# Editing a nanobody against a SiaC family protein

The target was a SiaC family regulatory phosphoprotein domain-containing protein from unclassified Bacteroidota.

Target sequence: MKPLIIEPTFDTPEIVLDKQKGHFSFSGRSMPENPKEFFNPIIEWIDSYMKNPLNETHVIFKLEYFNTVSSRRIMEILEQFSELLNSGNKIKIDWYYEENDLDMKKAGEEFSIIVGIPIETLIVN

Starting nanobody, numbered sequentially along the chain: QVQLVESGGGLVQPGRSLRLSCAASGYDLGNAYRAWYRQAPGKQRELVASISFSGKLNYADSVKGRFTISRDNGKNTVYLQMNSLKPEDTAVYYCNVNRGHYWGQGTQVTVSS

Backbone model:
């Protein structure tokens, strides 16, 4: 399965989805001008991954900012990963926040409740 | 803090219908994942139905085609429509949020002639 690697821009996050290396990360700022065009390939890649996932999946979010449209897309992505819980696969979601960005910490906690997936919130060092 | 209150249980004859409701308070759940579980005497609690954030539905095989889960976000409420009830459906039914993190007190459903 080919990795999906998207380079960051000022308005869009870096995406690394690599099954072979076991690396799954979302970092930077998310306010894409065309959210459907940006997120659809990511959602499609994850759909394919779920057909034959790793025994343990570790996903890292290090987002500096995201707008309301991205918030909904992030929750859809988290829901895709939550399907691992239905099949007995292990999932670990790490949600990083800057020490002075308690709104980002709260967002991770709220997404955990809304999606029904455990999320660990961690301070960026 | 989320509080969940189930209602709509009761004693019914086989073949009849019931509609369970679970109202949430203390937090607006919106499209949050919600599920119904049930526990019969002497048995472990089992998943009956769930509805995900995106609206994906999941049903236990034993209830598929007879039960329907739905939600009303304006009322912060999730429902379980139970048709063609059988004696095997007799259990306490529990509303659940966050995959076991928040539970209601349960409502009794008894199907007996």
């Amino acid at each position: 399965m080919k990795p999906l690697i998207i380079e960051p821009t000022f308005d869009t996050p870096e995406i690394v989805l690599d099954k072979q290396k076991g690396h799954f990360s979302f970092s930077g700022r998310s306010m894409p001008e065309n959210p459907k065009e940006f997120f659809n390939p990511i959602i499609e890649w994850i759909d394919s991954y779920m057909k034959n996932p790793l025994n343990e999946t570790h996903v890292i979010f290090k987002l500096e900012y995201f707008n309301t449209v991205s918030s909904r897309r992030i929750m859809e992505i988290l829901e895709q990963f939550s399907e691992l819980l239905n099949s007995g696969n292990k999932i670990k979601i790490d949600w990083y926040y800057e020490e002075n960005d308690l709104d980002m910490k709260k967002a991770g906690e709220e997404f955990s409740i809304i999606v029904g997936i455990p999320i660990e919130t961690l301070i960026v060092n | 803090q989320v509080q969940l209150v189930e209602s709509g249980g009761g004693l019914v004859q086989p073949g009849r219908s019931l509609r369970l409701s679970c109202a949430a308070s203390g937090y607006d759940l919106g499209n949050a994942y919600r599920a119904w579980y049930r526990q019969a005497p002497g048995k472990q609690r089992e998943l009956v139905a769930s509805i995900s954030f995106s609206g994906k539905l999941n049903y236990a095989d034993s209830v598929k085609g007879r039960f329907t889960i739905s939600r009303d976000n304006g009322k912060n409420t999730v429902y379980l429509q139970m048709n063609s009830l059988k004696p095997e459906d007799t259990a306490v039914y529990y509303c659940n949020v966050n995959r076991g993190h928040y539970w209601g007190q349960g409502t009794q459903v008894t199907v007996s002639s």

All structures and binding changes here came from computational prediction, and none was measured.

## Mutant 1: S52R

S52R, in CDR2, was predicted to weaken binding. The serine had hydrogen-bonded to target E79 and rested against it. Arginine can pair with such an acidic residue, but this mutant could not be placed reliably, so its contacts were unknown.

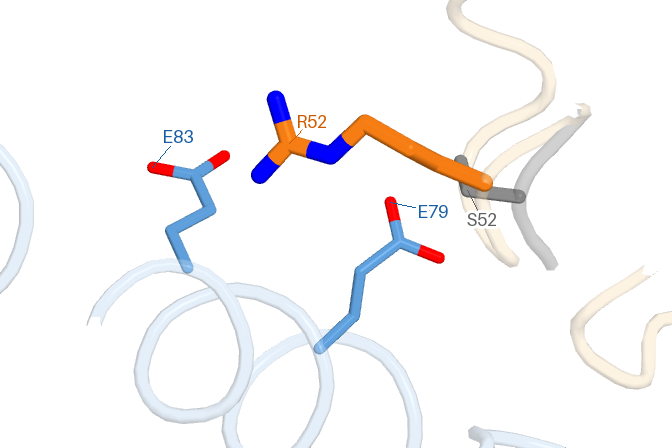
S52R overlaid on the earlier pose, with the old side chain gray, the new one orange and target E79 and E83 blue. In every panel, a dashed line is a polar contact in that particular model; the text follows the consensus of the predictions, so the two can differ.

## Mutant 2: K56R

Predicted binding fell with K56R, also in CDR2. The lysine had formed a salt bridge with target E83, and the mutant's pose was uncertain. Since arginine keeps the positive charge, the shape of the charged group may have mattered too.

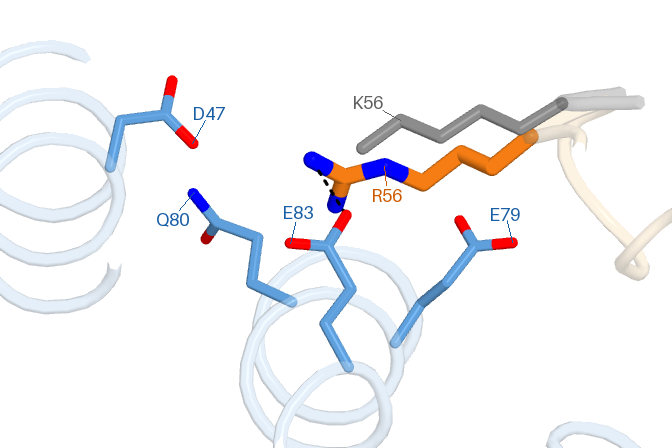
K56R with target E79, Q80 and E83.

## Mutant 3: F53Q + K56R

Together, F53Q + K56R were expected to weaken binding. The binder's F53, in CDR2, had lain against target R72, M75 and I114, a largely nonpolar contact that polar glutamine would probably suit less well. No dependable pose emerged, and K56R had already hurt alone, so the glutamine's share was unclear.

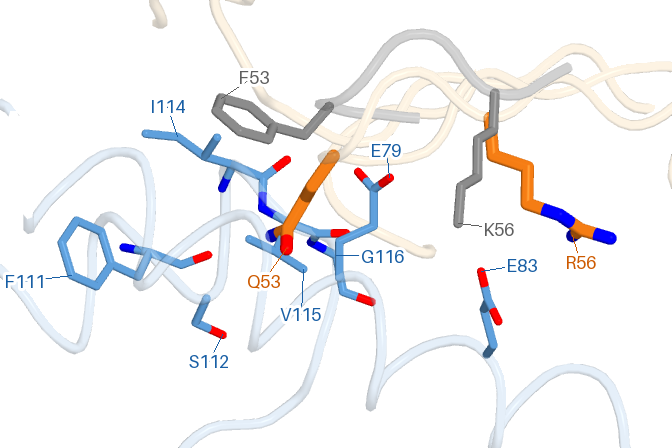
F53Q + K56R overlaid on the earlier pose, with target E79, E83 and I114.

## Mutant 4: F53G

F53G weakened modelled binding. Glycine removed the whole aromatic side chain that had met target R72, M75 and I114. Loss of that packing was a likely cause, although the new complex was too uncertain to confirm it.

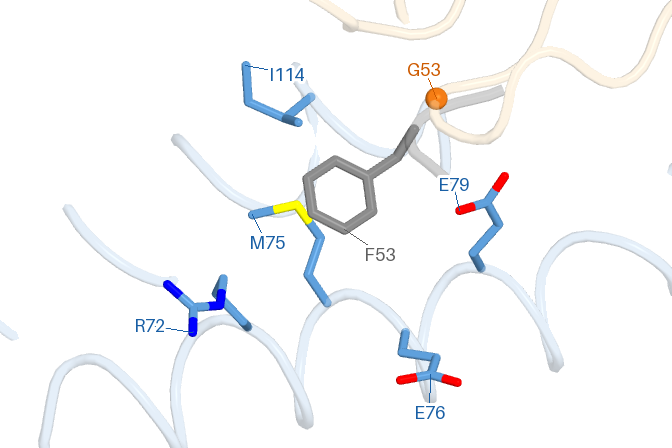
F53G with target R72, M75 and I114.

## Mutant 5: S52E

The prediction for S52E was weaker binding, so the starting design remained the running best. The edit replaced a hydroxyl bonded to target E79 with a negative charge. No trustworthy pose was found, but repulsion between the two acids was a plausible explanation.

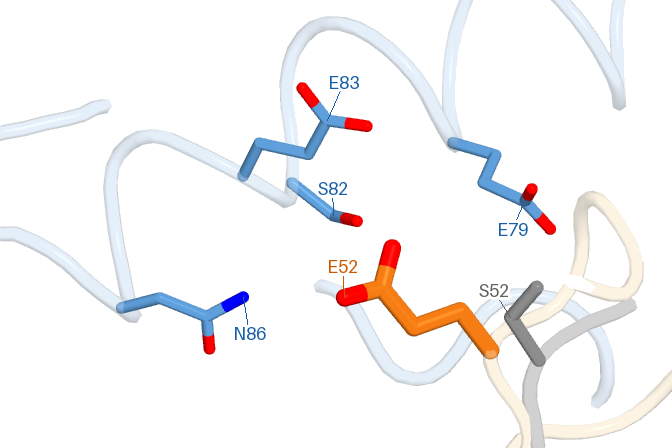
S52E overlaid on the earlier pose, with target E79, S82 and E83.

## Mutant 6: H101Y

H101Y, in CDR3, was predicted to strengthen binding and became part of the running best. The histidine had made no consistent contact, and the tyrosine only grazed target P118. Elsewhere, binder Y102 settled against target I113, while binder S52 stopped packing against target E79 but kept its hydrogen bond. The benefit may have come indirectly, from how CDR3 sat.

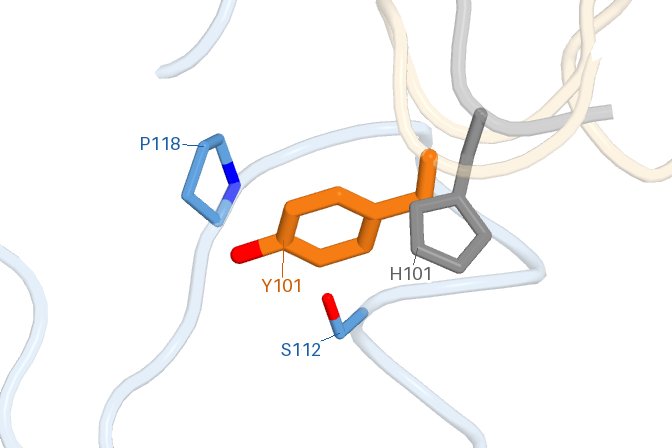
H101Y with target S112 and P118.

## Mutant 7: Y33H + S52D

Y33H + S52D greatly weakened predicted binding. In CDR1, Y33 had shared a backbone-to-backbone hydrogen bond with target I114 and leaned on target G116, while binder S52 had bonded to target E79. A smaller ring and an acid beside an acid could each have hurt, but the pose was unreliable and the edits' effects could not be separated.

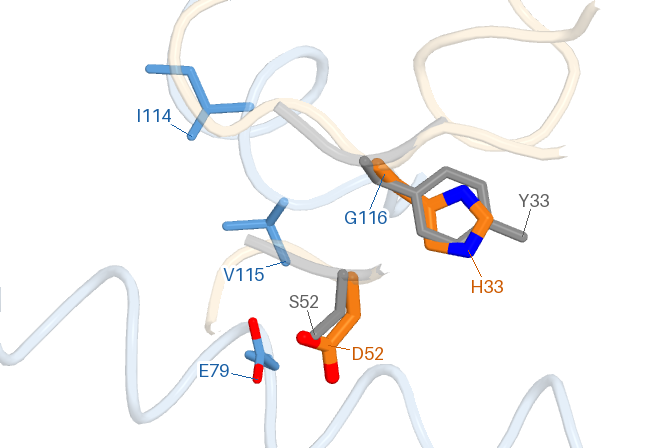
Y33H + S52D overlaid on the earlier pose, with target E79, I114 and G116.

## Mutant 8: A32G

Binding was computed to be much weaker with A32G, in CDR1. The alanine had nestled against target I114, and the mutant found no convincing position. Glycine removes a methyl group and frees the backbone, which may have been costly with nothing else to steady this loop.

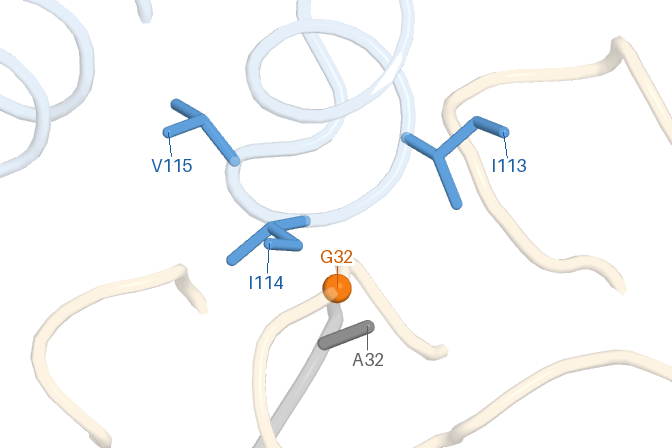
A32G overlaid on the earlier pose, with target I113, I114 and V115.

## Mutant 9: N98G

The CDR3 edit N98G strengthened predicted binding and was carried forward with H101Y. The asparagine had hydrogen-bonded to target S112 and pressed against I113, whereas glycine only brushed target I113 and G116. Binder Y101 now took over the bond to target S112 and packed against both S112 and I113. Removing one side chain apparently made room for a better-fitting neighbour.

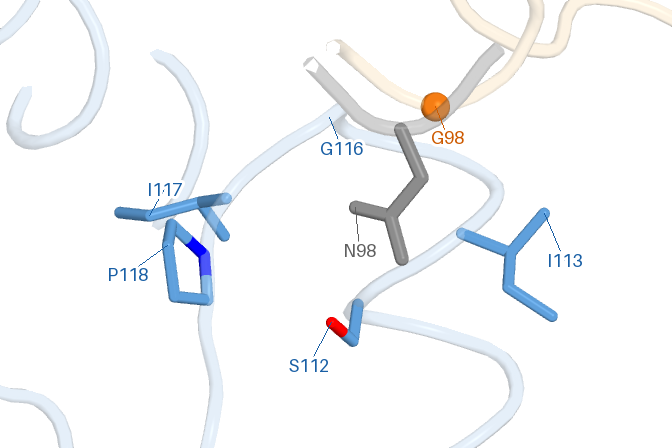
N98G with target S112, I113 and G116.

## Mutant 10: A32G

On the updated running best, A32G was again predicted to weaken binding sharply. The alanine's packing against target I114 dwindled to a faint touch, and binder Y101 lost its hydrogen bond and packing with target S112. A looser CDR1 thus seemed to disturb CDR3 as well.

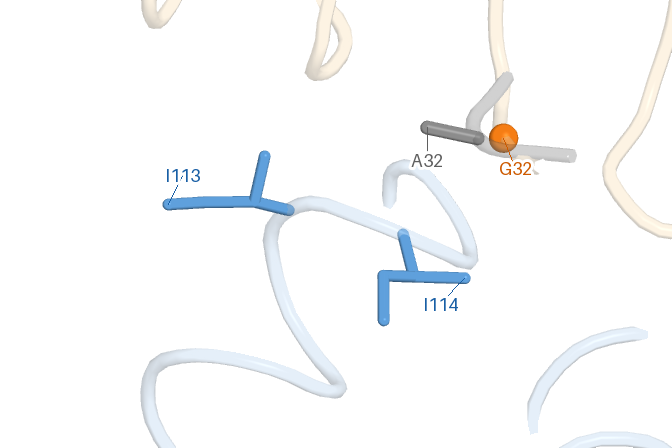
A32G with target I113 and I114.

## Mutant 11: R99F

R99F, in CDR3, brought a large drop in expected binding. The arginine had lain along target L85 and G116 and hydrogen-bonded to target N86 and the G116 backbone. A phenylalanine side chain can pack but cannot donate those bonds, which probably mattered, though the mutant's placement was unresolved.

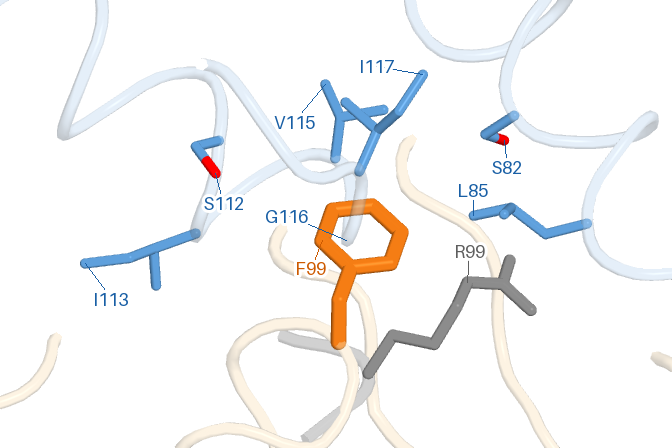
R99F overlaid on the earlier pose, with target L85, V115 and G116.

## Mutant 12: G100T

Modelled binding grew stronger with G100T, which joined the running best. Neither residue made a lasting target contact from this CDR3 position, so the contacts did not explain the gain. Threonine may have helped by restricting the loop's motion.

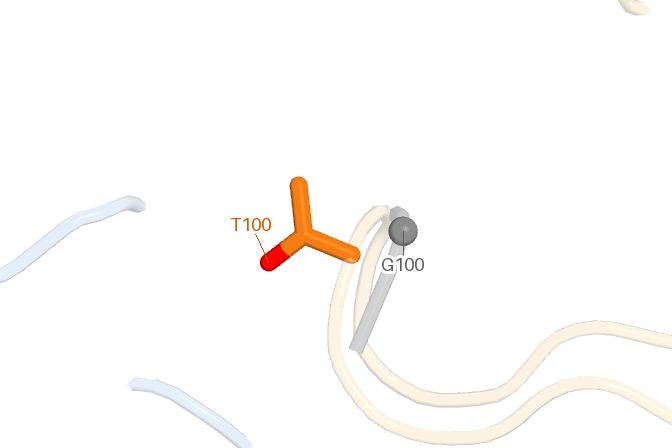
G100T, with no target residue near enough to be drawn.

## Mutant 13: S52R

This time, S52R left predicted binding about the same, and it was not kept. The serine's hydrogen bond to target E79 gave way to packing against E79 and a salt bridge with target E83, while binder Y27 gained contact with target I113. Gains and losses perhaps cancelled. The contrast with mutant 1 showed that an edit's effect could depend on the rest of the binder.

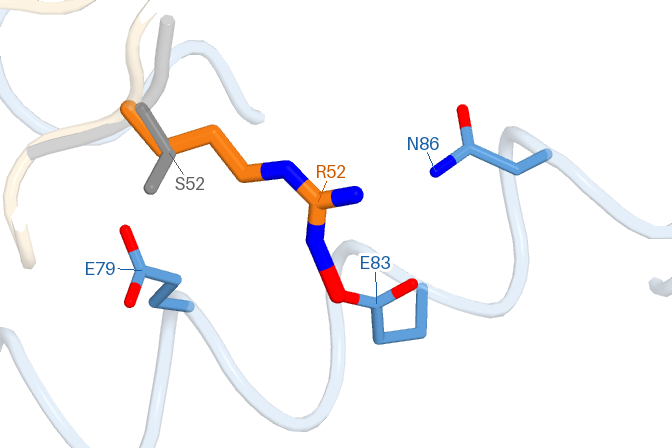
S52R with target E79, E83 and N86.

## Mutant 14: Y33H + S54G

The pair Y33H + S54G was predicted to weaken binding. Histidine preserved the backbone bond to target I114. In CDR2, glycine kept the backbone bond to target E79 but lost the one made by the serine hydroxyl, while binder K56 gained packing against target E83. The missing hydroxyl was a plausible cause, but Y33H could also have contributed.

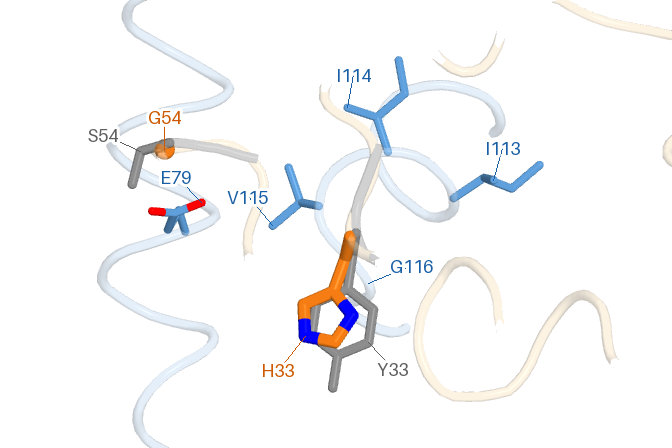
Y33H + S54G with target E79, I114 and G116.

## Mutant 15: S54N + G98I

With S54N + G98I, computed binding became far weaker. Unlike glycine, isoleucine packed broadly, against target S112, I113, G116, I117 and P118, and CDR1 gained contacts too. However, binder position 54 lost its hold on target E79, binder S52 and F53 lost their hydrogen bonds to that residue, and binder Y101 lost its bond to target S112. Extra packing seemingly could not repay the lost polar contacts, though neither edit could be blamed alone.

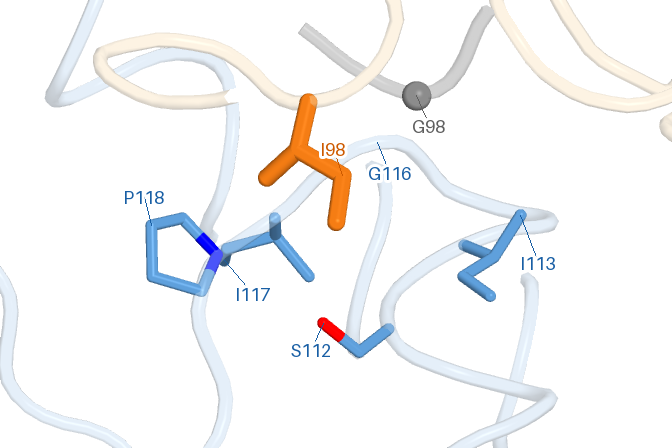
G98I with target S112, I113, G116, I117 and P118.

## Mutant 16: R99Y

R99Y was expected to weaken binding severely. It removed the arginine that had packed against target L85 and bonded to target N86 and the G116 backbone, and no credible pose resulted. Tyrosine can donate a hydrogen bond, but its rigid ring, like that of phenylalanine, probably could not reproduce arginine's reach and multiple donors.

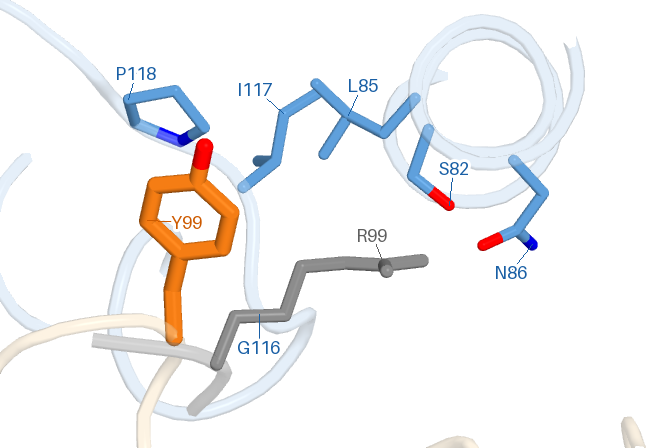
R99Y with target L85, N86 and G116.

## Mutant 17: N31P + A32G

N31P + A32G, both in CDR1, were predicted to strengthen binding and were kept. Position 31 only skimmed target I114 before and after, and position 32 went from packing against it to a light touch. Binder L29, however, now rested against target E110, I113 and I114. Rigid proline beside flexible glycine may have reshaped the loop to bring the leucine in. N31P was never tried alone, so the gain belonged to the pair.

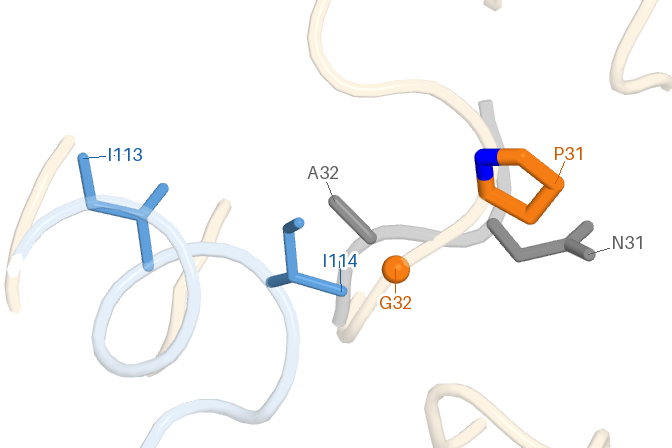
N31P + A32G with target I113 and I114.

## The resulting design

The best design overall carried N31P + A32G + N98G + G100T + H101Y and was predicted to bind far more strongly than the start, with a confidently modelled interface.

Final sequence: QVQLVESGGGLVQPGRSLRLSCAASGYDLGPGYRAWYRQAPGKQRELVASISFSGKLNYADSVKGRFTISRDNGKNTVYLQMNSLKPEDTAVYYCNVGRTYYWGQGTQVTVSS

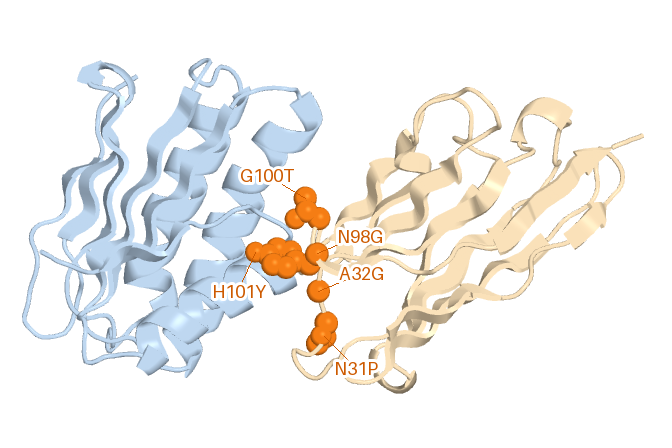
The whole final complex, with the target pale blue, the binder pale orange and the side chains that differ from the start as orange spheres.

## What this target wants from a binder

Against the target's acidic helical face, the predictions favored hydrogen-bond donors and a positive charge: binder S52 and S54 for target E79, and binder K56 for target E83. Beside them, the binder's aromatic F53 covered target M75 and I114. Binder position 99 called for arginine, which combined packing against target L85 and G116 with hydrogen bonds to target N86 and the G116 backbone.

Around target I113 and I114, the predictions favored hydrophobic side chains on loops shaped to deliver them. Binder L29 packed there, binder Y33 held the backbone bond to target I114, and binder Y101 covered target I113 while bonding to S112. The binder's G98, T100 and P31–G32 pair touched little or nothing and probably served by making room or setting loop shape.

The binder edits to avoid, by these predictions, were aromatic residues at 99, an acid at 52, loss of the ring at 53, arginine at 56, and glycine at 32 without proline before it. Arginine at 52 was neutral at best. Histidine at 33, glycine or asparagine at 54 and isoleucine at 98 were also suspect, although each was tested only alongside another edit.